# Mutating a minibinder against the methicillin resistance regulatory protein MecI

Target, MecI from Bacteroidota: MDYTKRFVHLNTKTFVDTNNHRMKPTESEMEILQVLWKKGQSSVREVFETLDKKDVGYTTILKLMQIMHDKGMVTRDTSSKTHLYTAELVQEEIQEKMLDRMIDSVYNGSTARLVMQALGNERASKEDLDEIKAFLKKLEQN

Starting binder: GELEEAFAELERLKRQWEAGGLDSLDEAAFQRFKRRWMARLLGMEPESDEEAKIWLANSFDYMLEELRKRIAAQ

This is the structural model for those sequences.
Amino acid sequence: MDYTKRFVHLNTKTFVDTNNHRMKPTESEMEILQVLWKKGQSSVREVFETLDKKDVGYTTILKLMQIMHDKGMVTRDTSSKTHLYTAELVQEEIQEKMLDRMIDSVYNGSTARLVMQALGNERASKEDLDEIKAFLKKLEQN
Amino acid sequence: GELEEAFAELERLKRQWEAGGLDSLDEAAFQRFKRRWMARLLGMEPESDEEAKIWLANSFDYMLEELRKRIAAQ
């Protein structure tokens, strides 16, 4: 029996498969998280104004942030007049999970192919390459 | 007119909220404002009174500003 499916019972409005879904933000959720990671604790209005997306209204952001709070992606501080939100998901952890998925699904498990493509097409500056060389030297010494 | 009355109603609700949070709102005033104005100002219906109160707490200043814009445009 799959206990994850038991959390998605007849009243499914509030239940989600919690294993990997909280760690897989939608595109819109990621945009909101990026604002919170950069600016820190923010109101719905601050997020809405920072995104400044012409096709997305205030209430859409309000509803998304409410849903993200219910999913555990953000915390909400209600102690002041304006509710303030902080990202609960850690940026580095999300970045690592997304990288792993890309390696597995796009690069067929080859980290080396992802890295070489990321450095190709002149994306890496000289400063980037020097930093990467230094990092590789550290890995060889271990 | 209608817009100025809505503005005054929303300001009263905001002052109640500032004084004692969502539990301090005059329920009758909240229900009248929710029914008449929240969808018009926010573009979407809340799914429950609990959601409507959360939306108020996040949106008092936004809705007051929207009313001010409409008053200025009439």
């Amino acid at each position: 029996m799959d206990y994850t499916k038991r959390f998605v019972h007849l009243n499914t409005k509030t239940f989600v498969d919690t294993n990997n879904h909280r760690m897989k933000p939608t595109e819109s959720e990621m945009e909101i998280l990026q604002v919170l990671w950069k600016k820190g604790q923010s109101s719905v209005r601050e997020v809405f104004e920072t995104l400044d997306k012409k096709d997305v209204g205030y209430t859409t952001i309000l509803k998304l942030m409410q849903i993200m709070h219910d999913k555990g992606m953000v915390t909400r501080d209600t102690s002041s007049k304006t509710h303030l939100y902080t990202a609960e998901l850690v940026q580095e952890e999300i970045q690592e999970k997304m990288l792993d998925r890309m390696i597995d699904s796009v690069y067929n498990g080859s980290t080396a192919r992802l890295v070489m493509q990321a450095l190709g097409n002149e994306r890496a500056s000289k400063e980037d390459l020097d930093e990467i060389k230094a990092f590789l030297k550290k890995l060889e010494q271990n | 007119g209608e817009l100025e009355e809505a503005f005054a109603e929303l300001e009263r609700l905001k002052r109640q909220w500032e004084a004692g949070g969502l539990d301090s709102l005059d329920e009758a005033a909240f229900q009248r404002f929710k029914r008449r104005w929240m969808a018009r100002l926010l573009g979407m219906e809340p799914e429950s009174d609990e959601e409507a109160k959360i939306w108020l707490a996040n949106s008092f200043d936004y809705m007051l500003e929207e009313l001010r814009k409409r008053i200025a445009a009439q």

The structures and binding outcomes described here are computed predictions, with no affinity measurements behind them.

## 1. L42N and Y62M

With L42N and Y62M, the binder is expected to bind far less tightly. In the parent sequence, L42 in helix 2 packs against target Y58 and T59 and forms a backbone hydrogen bond to T59. Binder Y62, in helix 3, also rests against target Y58. The variant has no reliable modelled placement on the target. Trading a leucine for a polar amide and a ring for a flexible chain may weaken the packing around Y58, but the two effects cannot be separated.

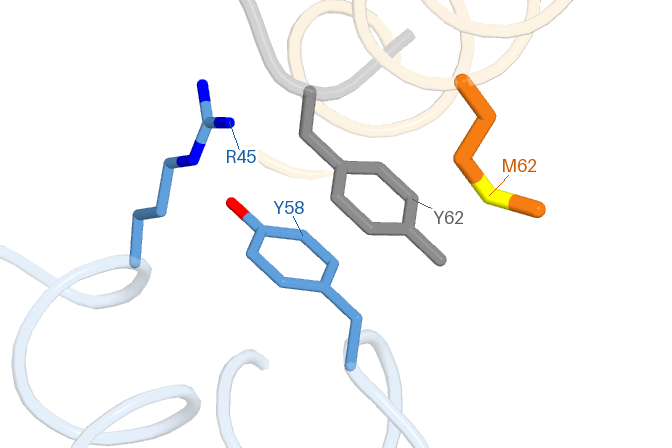
Y62M near target R45 and Y58, overlaid on the parent pose, with the old side chain gray, the new one orange and target residues blue. Here and below, any dashes link polar atoms that lie close in one sampled model; the text counts only contacts that most of the models share.

## 2. E47D and D61A

If E47D and D61A are introduced, the prediction is a large impairment of binding. Binder E47, in a loop, forms a salt bridge with target K63, while D61 in helix 3 only grazes target R45. The variant's position is too uncertain to assign new contacts. Aspartate keeps the charge but may fall short of K63, and alanine removes a negative charge near an arginine.

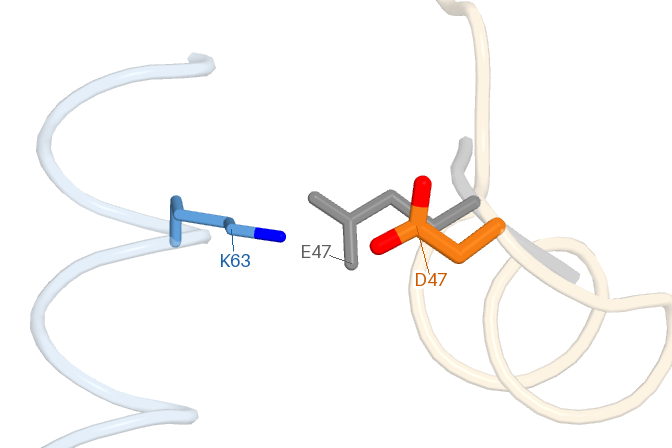
E47D beside target K63, overlaid on the parent pose.

## 3. R32D, N58E and S59N

Following R32D, N58E and S59N, the modelled complex is much less stable, and its arrangement is uncertain. Binder R32 in helix 2 has no lasting contact with the target, but N58 in helix 3 has many. It packs against target V44, L62 and H83, hydrogen-bonds to Y85 and makes a backbone hydrogen bond with Y58. Its neighbor S59 touches and hydrogen-bonds to target Y58. Both replacements are larger, so crowding is a plausible cause, although the charge reversal at 32 could also disturb the binder.

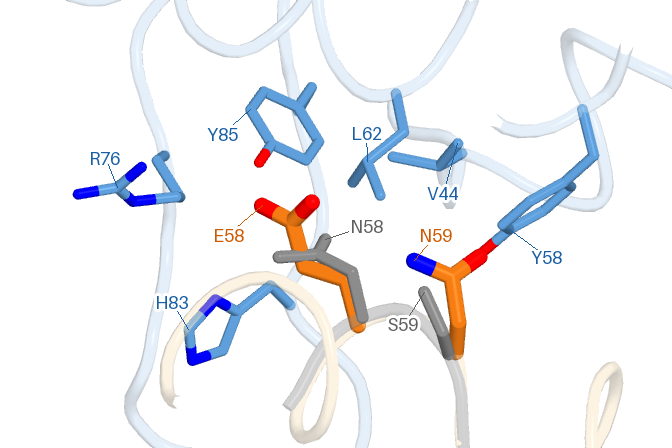
N58E and S59N near target V44, Y58, L62, H83 and Y85, overlaid on the parent pose.

## 4. L42Y and S59N

The variant carrying L42Y and S59N falls far below the parent sequence in predicted binding. Binder L42 and S59 both touch target Y58, from different helices. Enlarging both may leave too little room for that ring, though no dependable pose is available to confirm it.

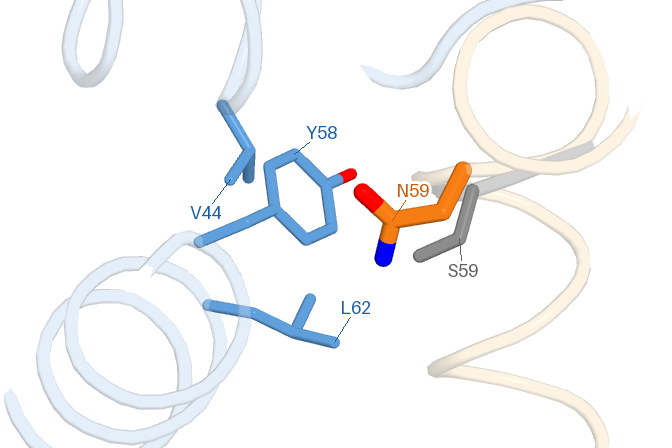
S59N near target V44, Y58 and L62, overlaid on the parent pose.

## 5. M44Y

As a result of M44Y, predicted affinity is lost. Binder M44 lies in the loop after helix 2 and packs against target T59; the new tyrosine's contacts cannot be assigned reliably. Methionine can bend to follow a surface, and a broad, rigid ring probably suits this site less well.

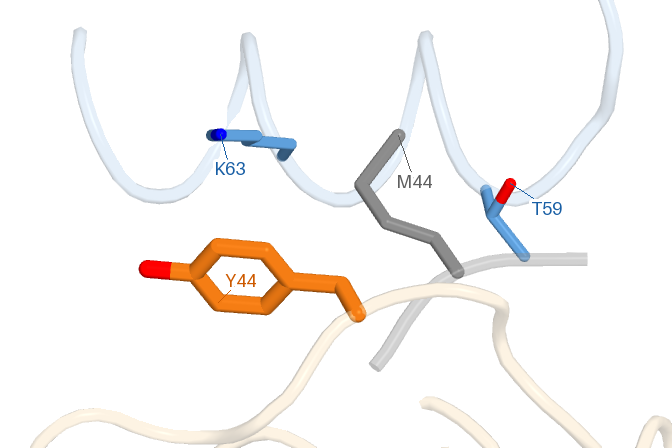
M44Y beside target T59 and K63.

## 6. W17F

The W17F mutation greatly enhances predicted affinity. Binder residue 17, in helix 1, packs against K81 in a target loop both before and after. The differences appear elsewhere: binder A57 gains backbone hydrogen bonds with target T82 and H83, while binder L42 loses its packing on T59. The smaller ring may let the loop settle against helix 3 while still offering a flat face to the lysine's hydrocarbon chain. This variant becomes the parent sequence.

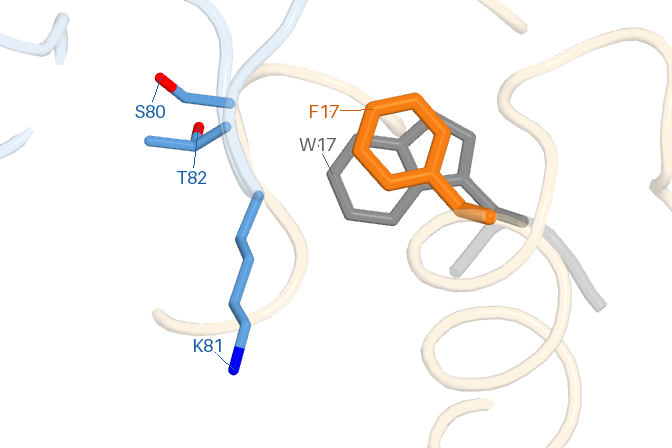
W17F beside target S80, K81 and T82.

## 7. W55F, N58L and S59F

With W55F, N58L and S59F, the binder is expected to bind much more weakly, and it has no well-defined position. In the parent, W55 in helix 3 lies against target T59, L62 and K63 and hydrogen-bonds to Q66. Binder N58 and S59 hydrogen-bond to target Y85 and Y58, respectively. None of the new side chains can form hydrogen bonds, which suggests that a purely hydrophobic surface suits this patch poorly.

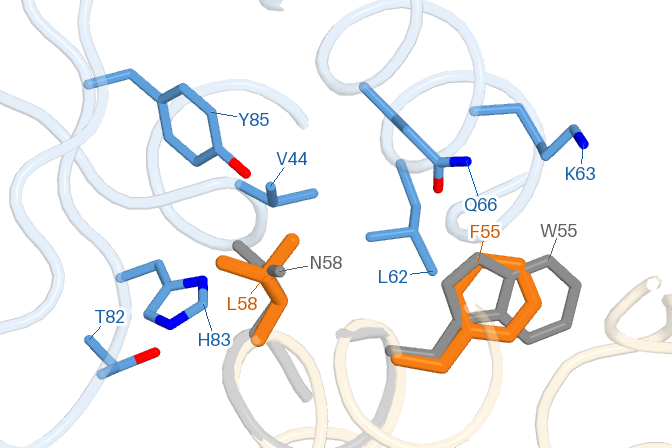
N58L and W55F near target L62, K63, Q66 and Y85, overlaid on the parent pose.

## 8. I54Q, D61T and Y62L

If I54Q, D61T and Y62L are introduced, binding is predicted to suffer severely. All lie in helix 3. Binder I54 skims target Q66 and R76, D61 skims R45, and Y62 packs against Y58. Losing the aromatic pairing is one possible cause, but with three mutations and no trustworthy pose it remains a guess.

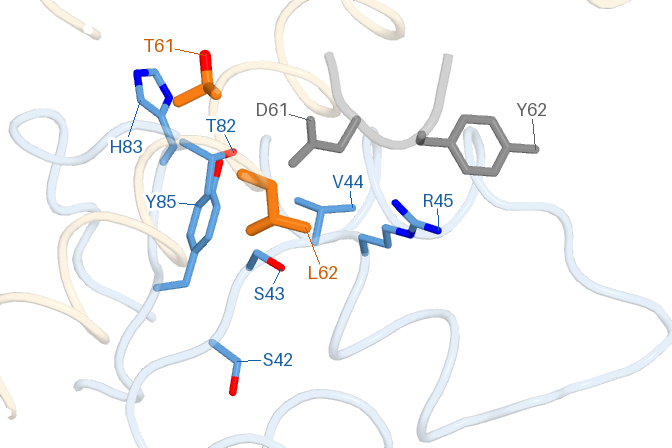
Y62L and D61T near target V44, R45, H83 and Y85, overlaid on the parent pose.

## 9. F17K

Following F17K, the complex is predicted to be far less stable. The binder gives up the ring that lies against target K81 and no longer docks convincingly. A lysine brings positive charge next to another lysine, so repulsion and lost packing may both contribute.

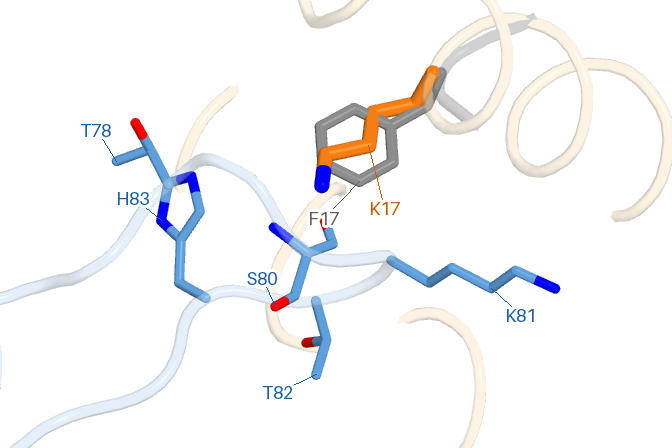
F17K near target S80, K81 and H83, overlaid on the parent pose.

## 10. N58K and S59I

The variant carrying N58K and S59I greatly underperforms the parent sequence in predicted binding, and its placement is unresolved. Binder N58 fits among target V44, L62, H83 and Y85, where a long, positive side chain may be hard to accommodate. Isoleucine at 59 also lacks the hydroxyl that serine can offer to target Y58.

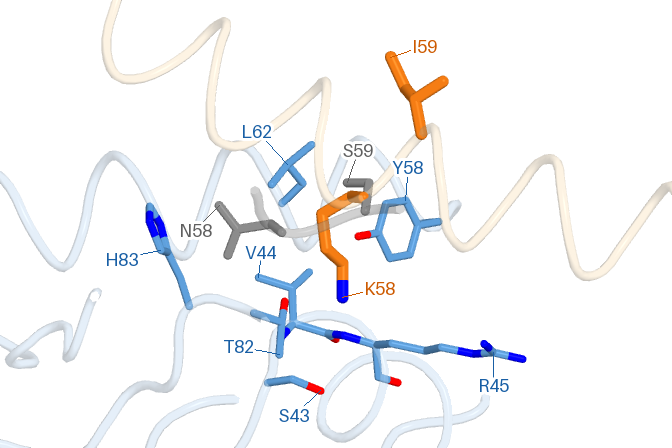
N58K and S59I near target V44, Y58, L62 and H83, overlaid on the parent pose.

## 11. M44Y and A57V

As a result of M44Y and A57V, much of the predicted affinity is lost. Binder residue 44 shifts from target T59 to K63. In helix 3, V57 still packs against target H83 but lacks the backbone hydrogen bonds that A57 makes with T82 and H83. Binder E51 loses its salt bridge to K63 and hydrogen bond to Q66, and L42 leaves target Y58. New packing of binder I54 on R76 and Y62 on T59 apparently does not compensate.

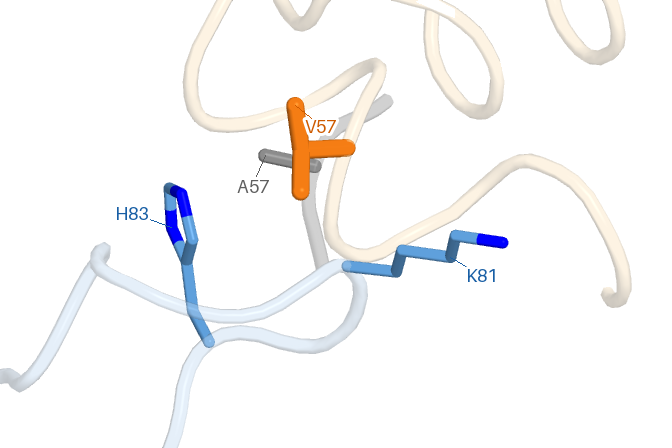
A57V beside target K81 and H83.

## 12. M44Y

The M44Y mutation, now alone in the parent containing F17, sharply reduces predicted affinity. Methionine's contact with target T59 gives way to an uncertain pose. The tyrosine is therefore unfavorable in two backgrounds and could by itself account for the outcome of variant 11.

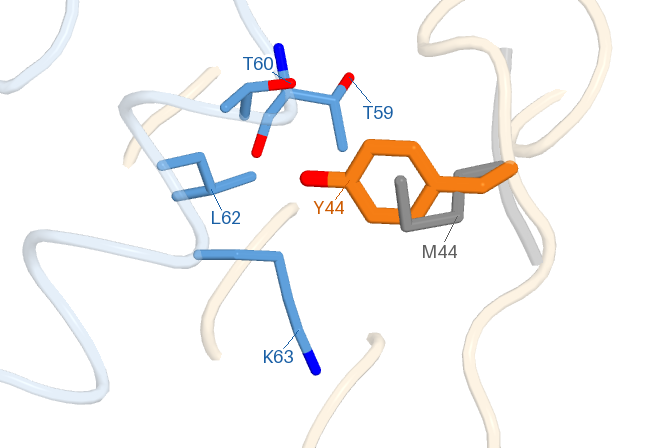
M44Y near target T59, L62 and K63, overlaid on the parent pose.

## 13. E18Y, D61Y and Y62L

With E18Y, D61Y and Y62L, the binder is expected to bind far less tightly and cannot be placed with confidence. Binder E18, in helix 1, lies against target K81, and D61 is at the fringe of R45. The variant removes negative charge near both basic residues and takes away the ring that meets target Y58. Every variant replacing Y62 has fared badly, though each carries other mutations.

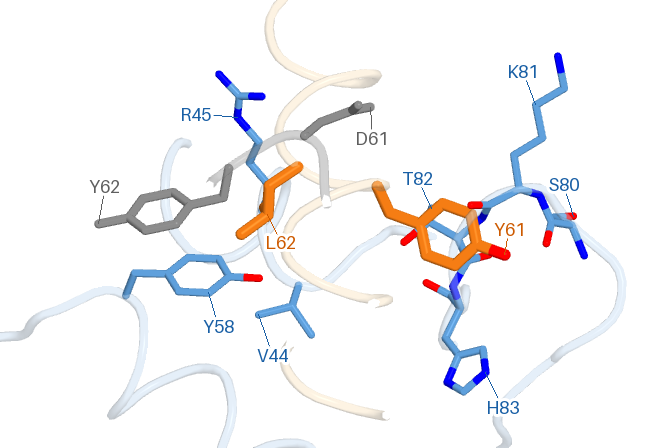
Y62L and D61Y near target R45, Y58 and H83, overlaid on the parent pose.

## 14. A57V and E65D

If A57V and E65D are introduced, binding is predicted to improve. Binder V57 packs against target T82 as well as H83 and keeps the backbone hydrogen bond to T82, though not the one to H83. In helix 3, the shorter D65 preserves the salt bridge with target R45. Binder N58 gains a hydrogen bond to H83 but loses packing on Y85, and L42 regains T59. Valine may fill the space beside the target loop better, but neither mutation is isolated. Both enter the parent sequence.

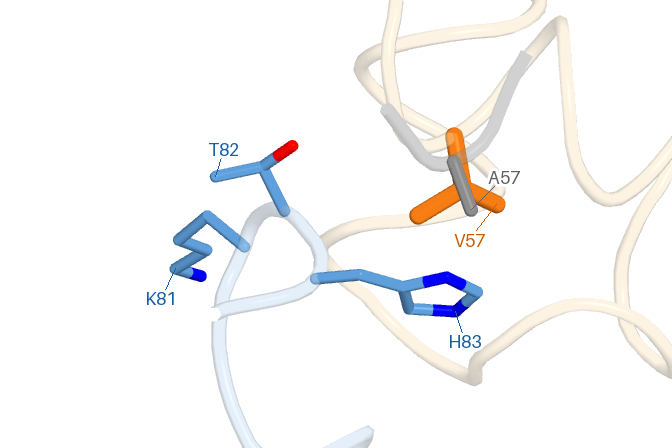
A57V beside target K81, T82 and H83.

## 15. F17Y

Following F17Y, the modelled complex is much less stable. Binder F17 packs against target K81, and adding just a hydroxyl leaves the variant without a credible pose. The contacts do not explain so large an effect.

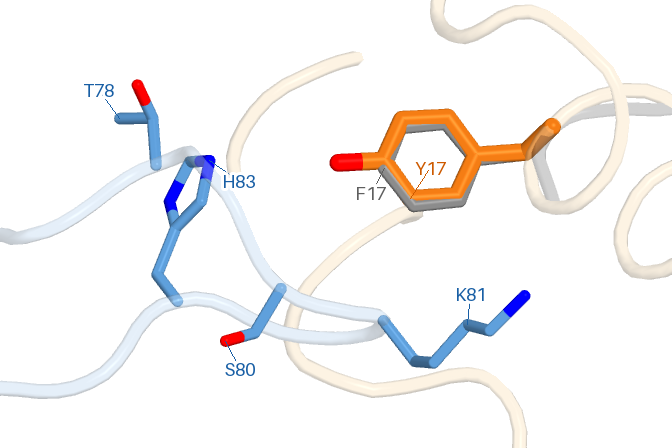
F17Y near target S80, K81 and H83, overlaid on the parent pose.

## 16. F17Y, E51Q and N58D

The variant carrying F17Y, E51Q and N58D outperforms the parent sequence in predicted binding. Binder Y17 packs against target K81 and hydrogen-bonds to its backbone. D58 retains the asparagine's contacts and adds packing on target Y85 and a hydrogen bond to Q66. Q51, in helix 3, gives up the glutamate's interactions with target K63 and Q66. Elsewhere, binder M44 now packs against L62 and K63, and I54 against R76, while L42 leaves Y58 and W55 loses its T59 contact and its hydrogen bond to Q66.

Aspartate is nearly the same shape as asparagine, so it may fit the same space while accepting hydrogen bonds more readily. No single mutation can be credited, however, and comparison with variant 15 shows that the effect of Y17 depends on its companions. All three are carried forward.

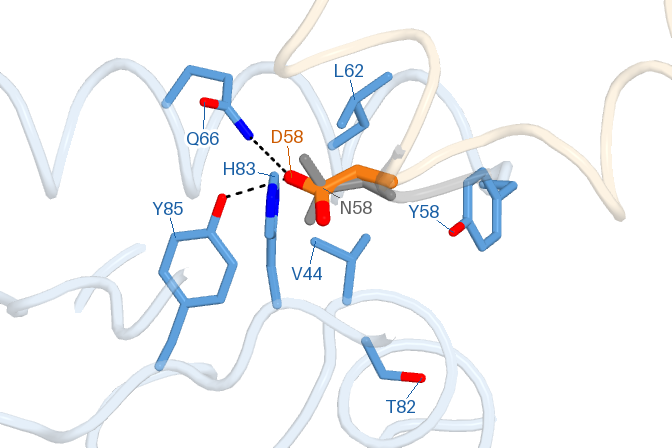
N58D among target V44, Y58, L62, Q66, H83 and Y85.

## 17. E18D

As a result of E18D, predicted affinity is neither appreciably gained nor lost. Binder E18 packs against target K81, whereas the shorter aspartate only brushes it. That packing seems to contribute little, and the parent sequence keeps E18.

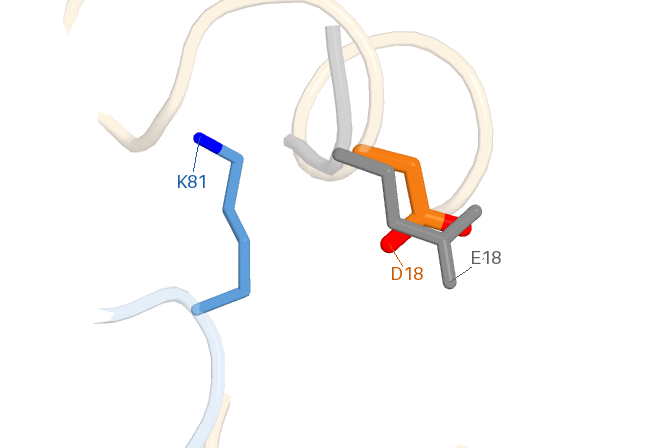
E18D beside target K81.

## 18. E18V

The E18V mutation is roughly neutral for predicted affinity. Valine also makes only marginal contact with target K81 and carries no charge, so an acidic residue appears dispensable here. The parent sequence is again retained.

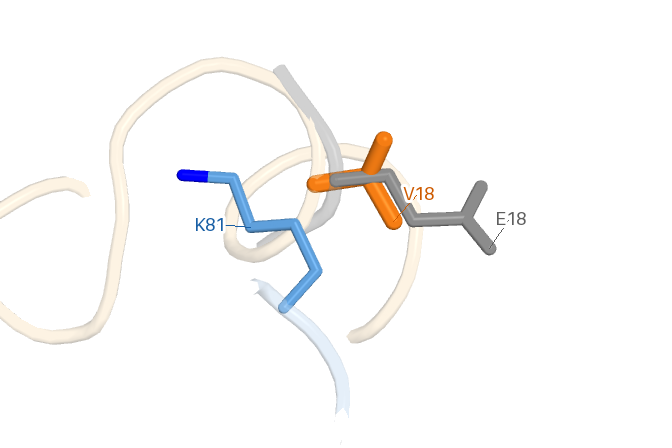
E18V beside target K81.

## 19. L42A, M44E and D61N

With L42A, M44E and D61N, the binder is expected to bind much less tightly. Binder L42 packs against target T59 and L62, but alanine makes no lasting contact. E44 exchanges methionine's packing on L62 and K63 for a salt bridge with K63, and N61, like the aspartate, only grazes R45. Binder D65 gains a salt bridge with R45, but D58 loses its Q66 hydrogen bond and H83 packing, and Y62 leaves T59. The new ion pairs apparently cannot replace the lost packing.

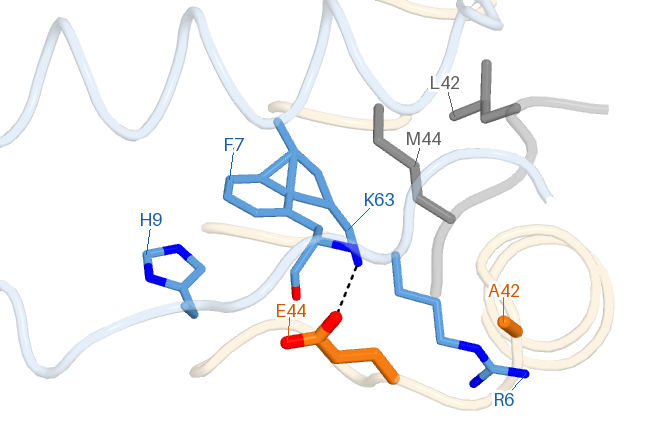
M44E and L42A with target R6, F7, H9 and K63, the parent binder overlaid on the variant's pose.

## What the target asks of a binder

The best design is variant 16, which differs from the start by W17Y, E51Q, A57V, N58D and E65D. Its predicted binding is far better than that of the starting binder, and its interface is modelled with confidence.

Final binder: GELEEAFAELERLKRQYEAGGLDSLDEAAFQRFKRRWMARLLGMEPESDEQAKIWLVDSFDYMLDELRKRIAAQ

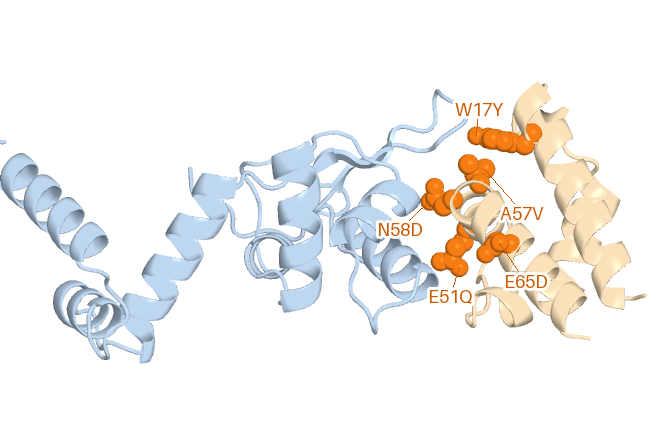
The final complex, with the target pale blue, the binder pale orange and side chains that differ from the start as orange spheres.

The predictions favor an interface built around helix 3. Binder position 58 suits a short polar side chain, aspartate or asparagine, that fits against target V44 and L62 and hydrogen-bonds to H83 and Y85. Around it, V57 meets H83, I54 meets R76 and H83, W55 meets Q66, and the ring of Y62 meets Y58 and T59. Nonpolar L42 and flexible M44 cover the target helix bearing T59, L62 and K63. At position 17, a single aromatic ring against K81 is favored: phenylalanine, or tyrosine when accompanied by Q51 and D58. Position 18 tolerates both a shorter acid and valine.

The predictions argue most directly against tyrosine at 44 and lysine at 17. On the weaker evidence of combined mutations, they also disfavor larger residues at 58 and 59, removal of the ring at 62, and exchanging the hydrophobic packing at 42 and 44 for a salt bridge.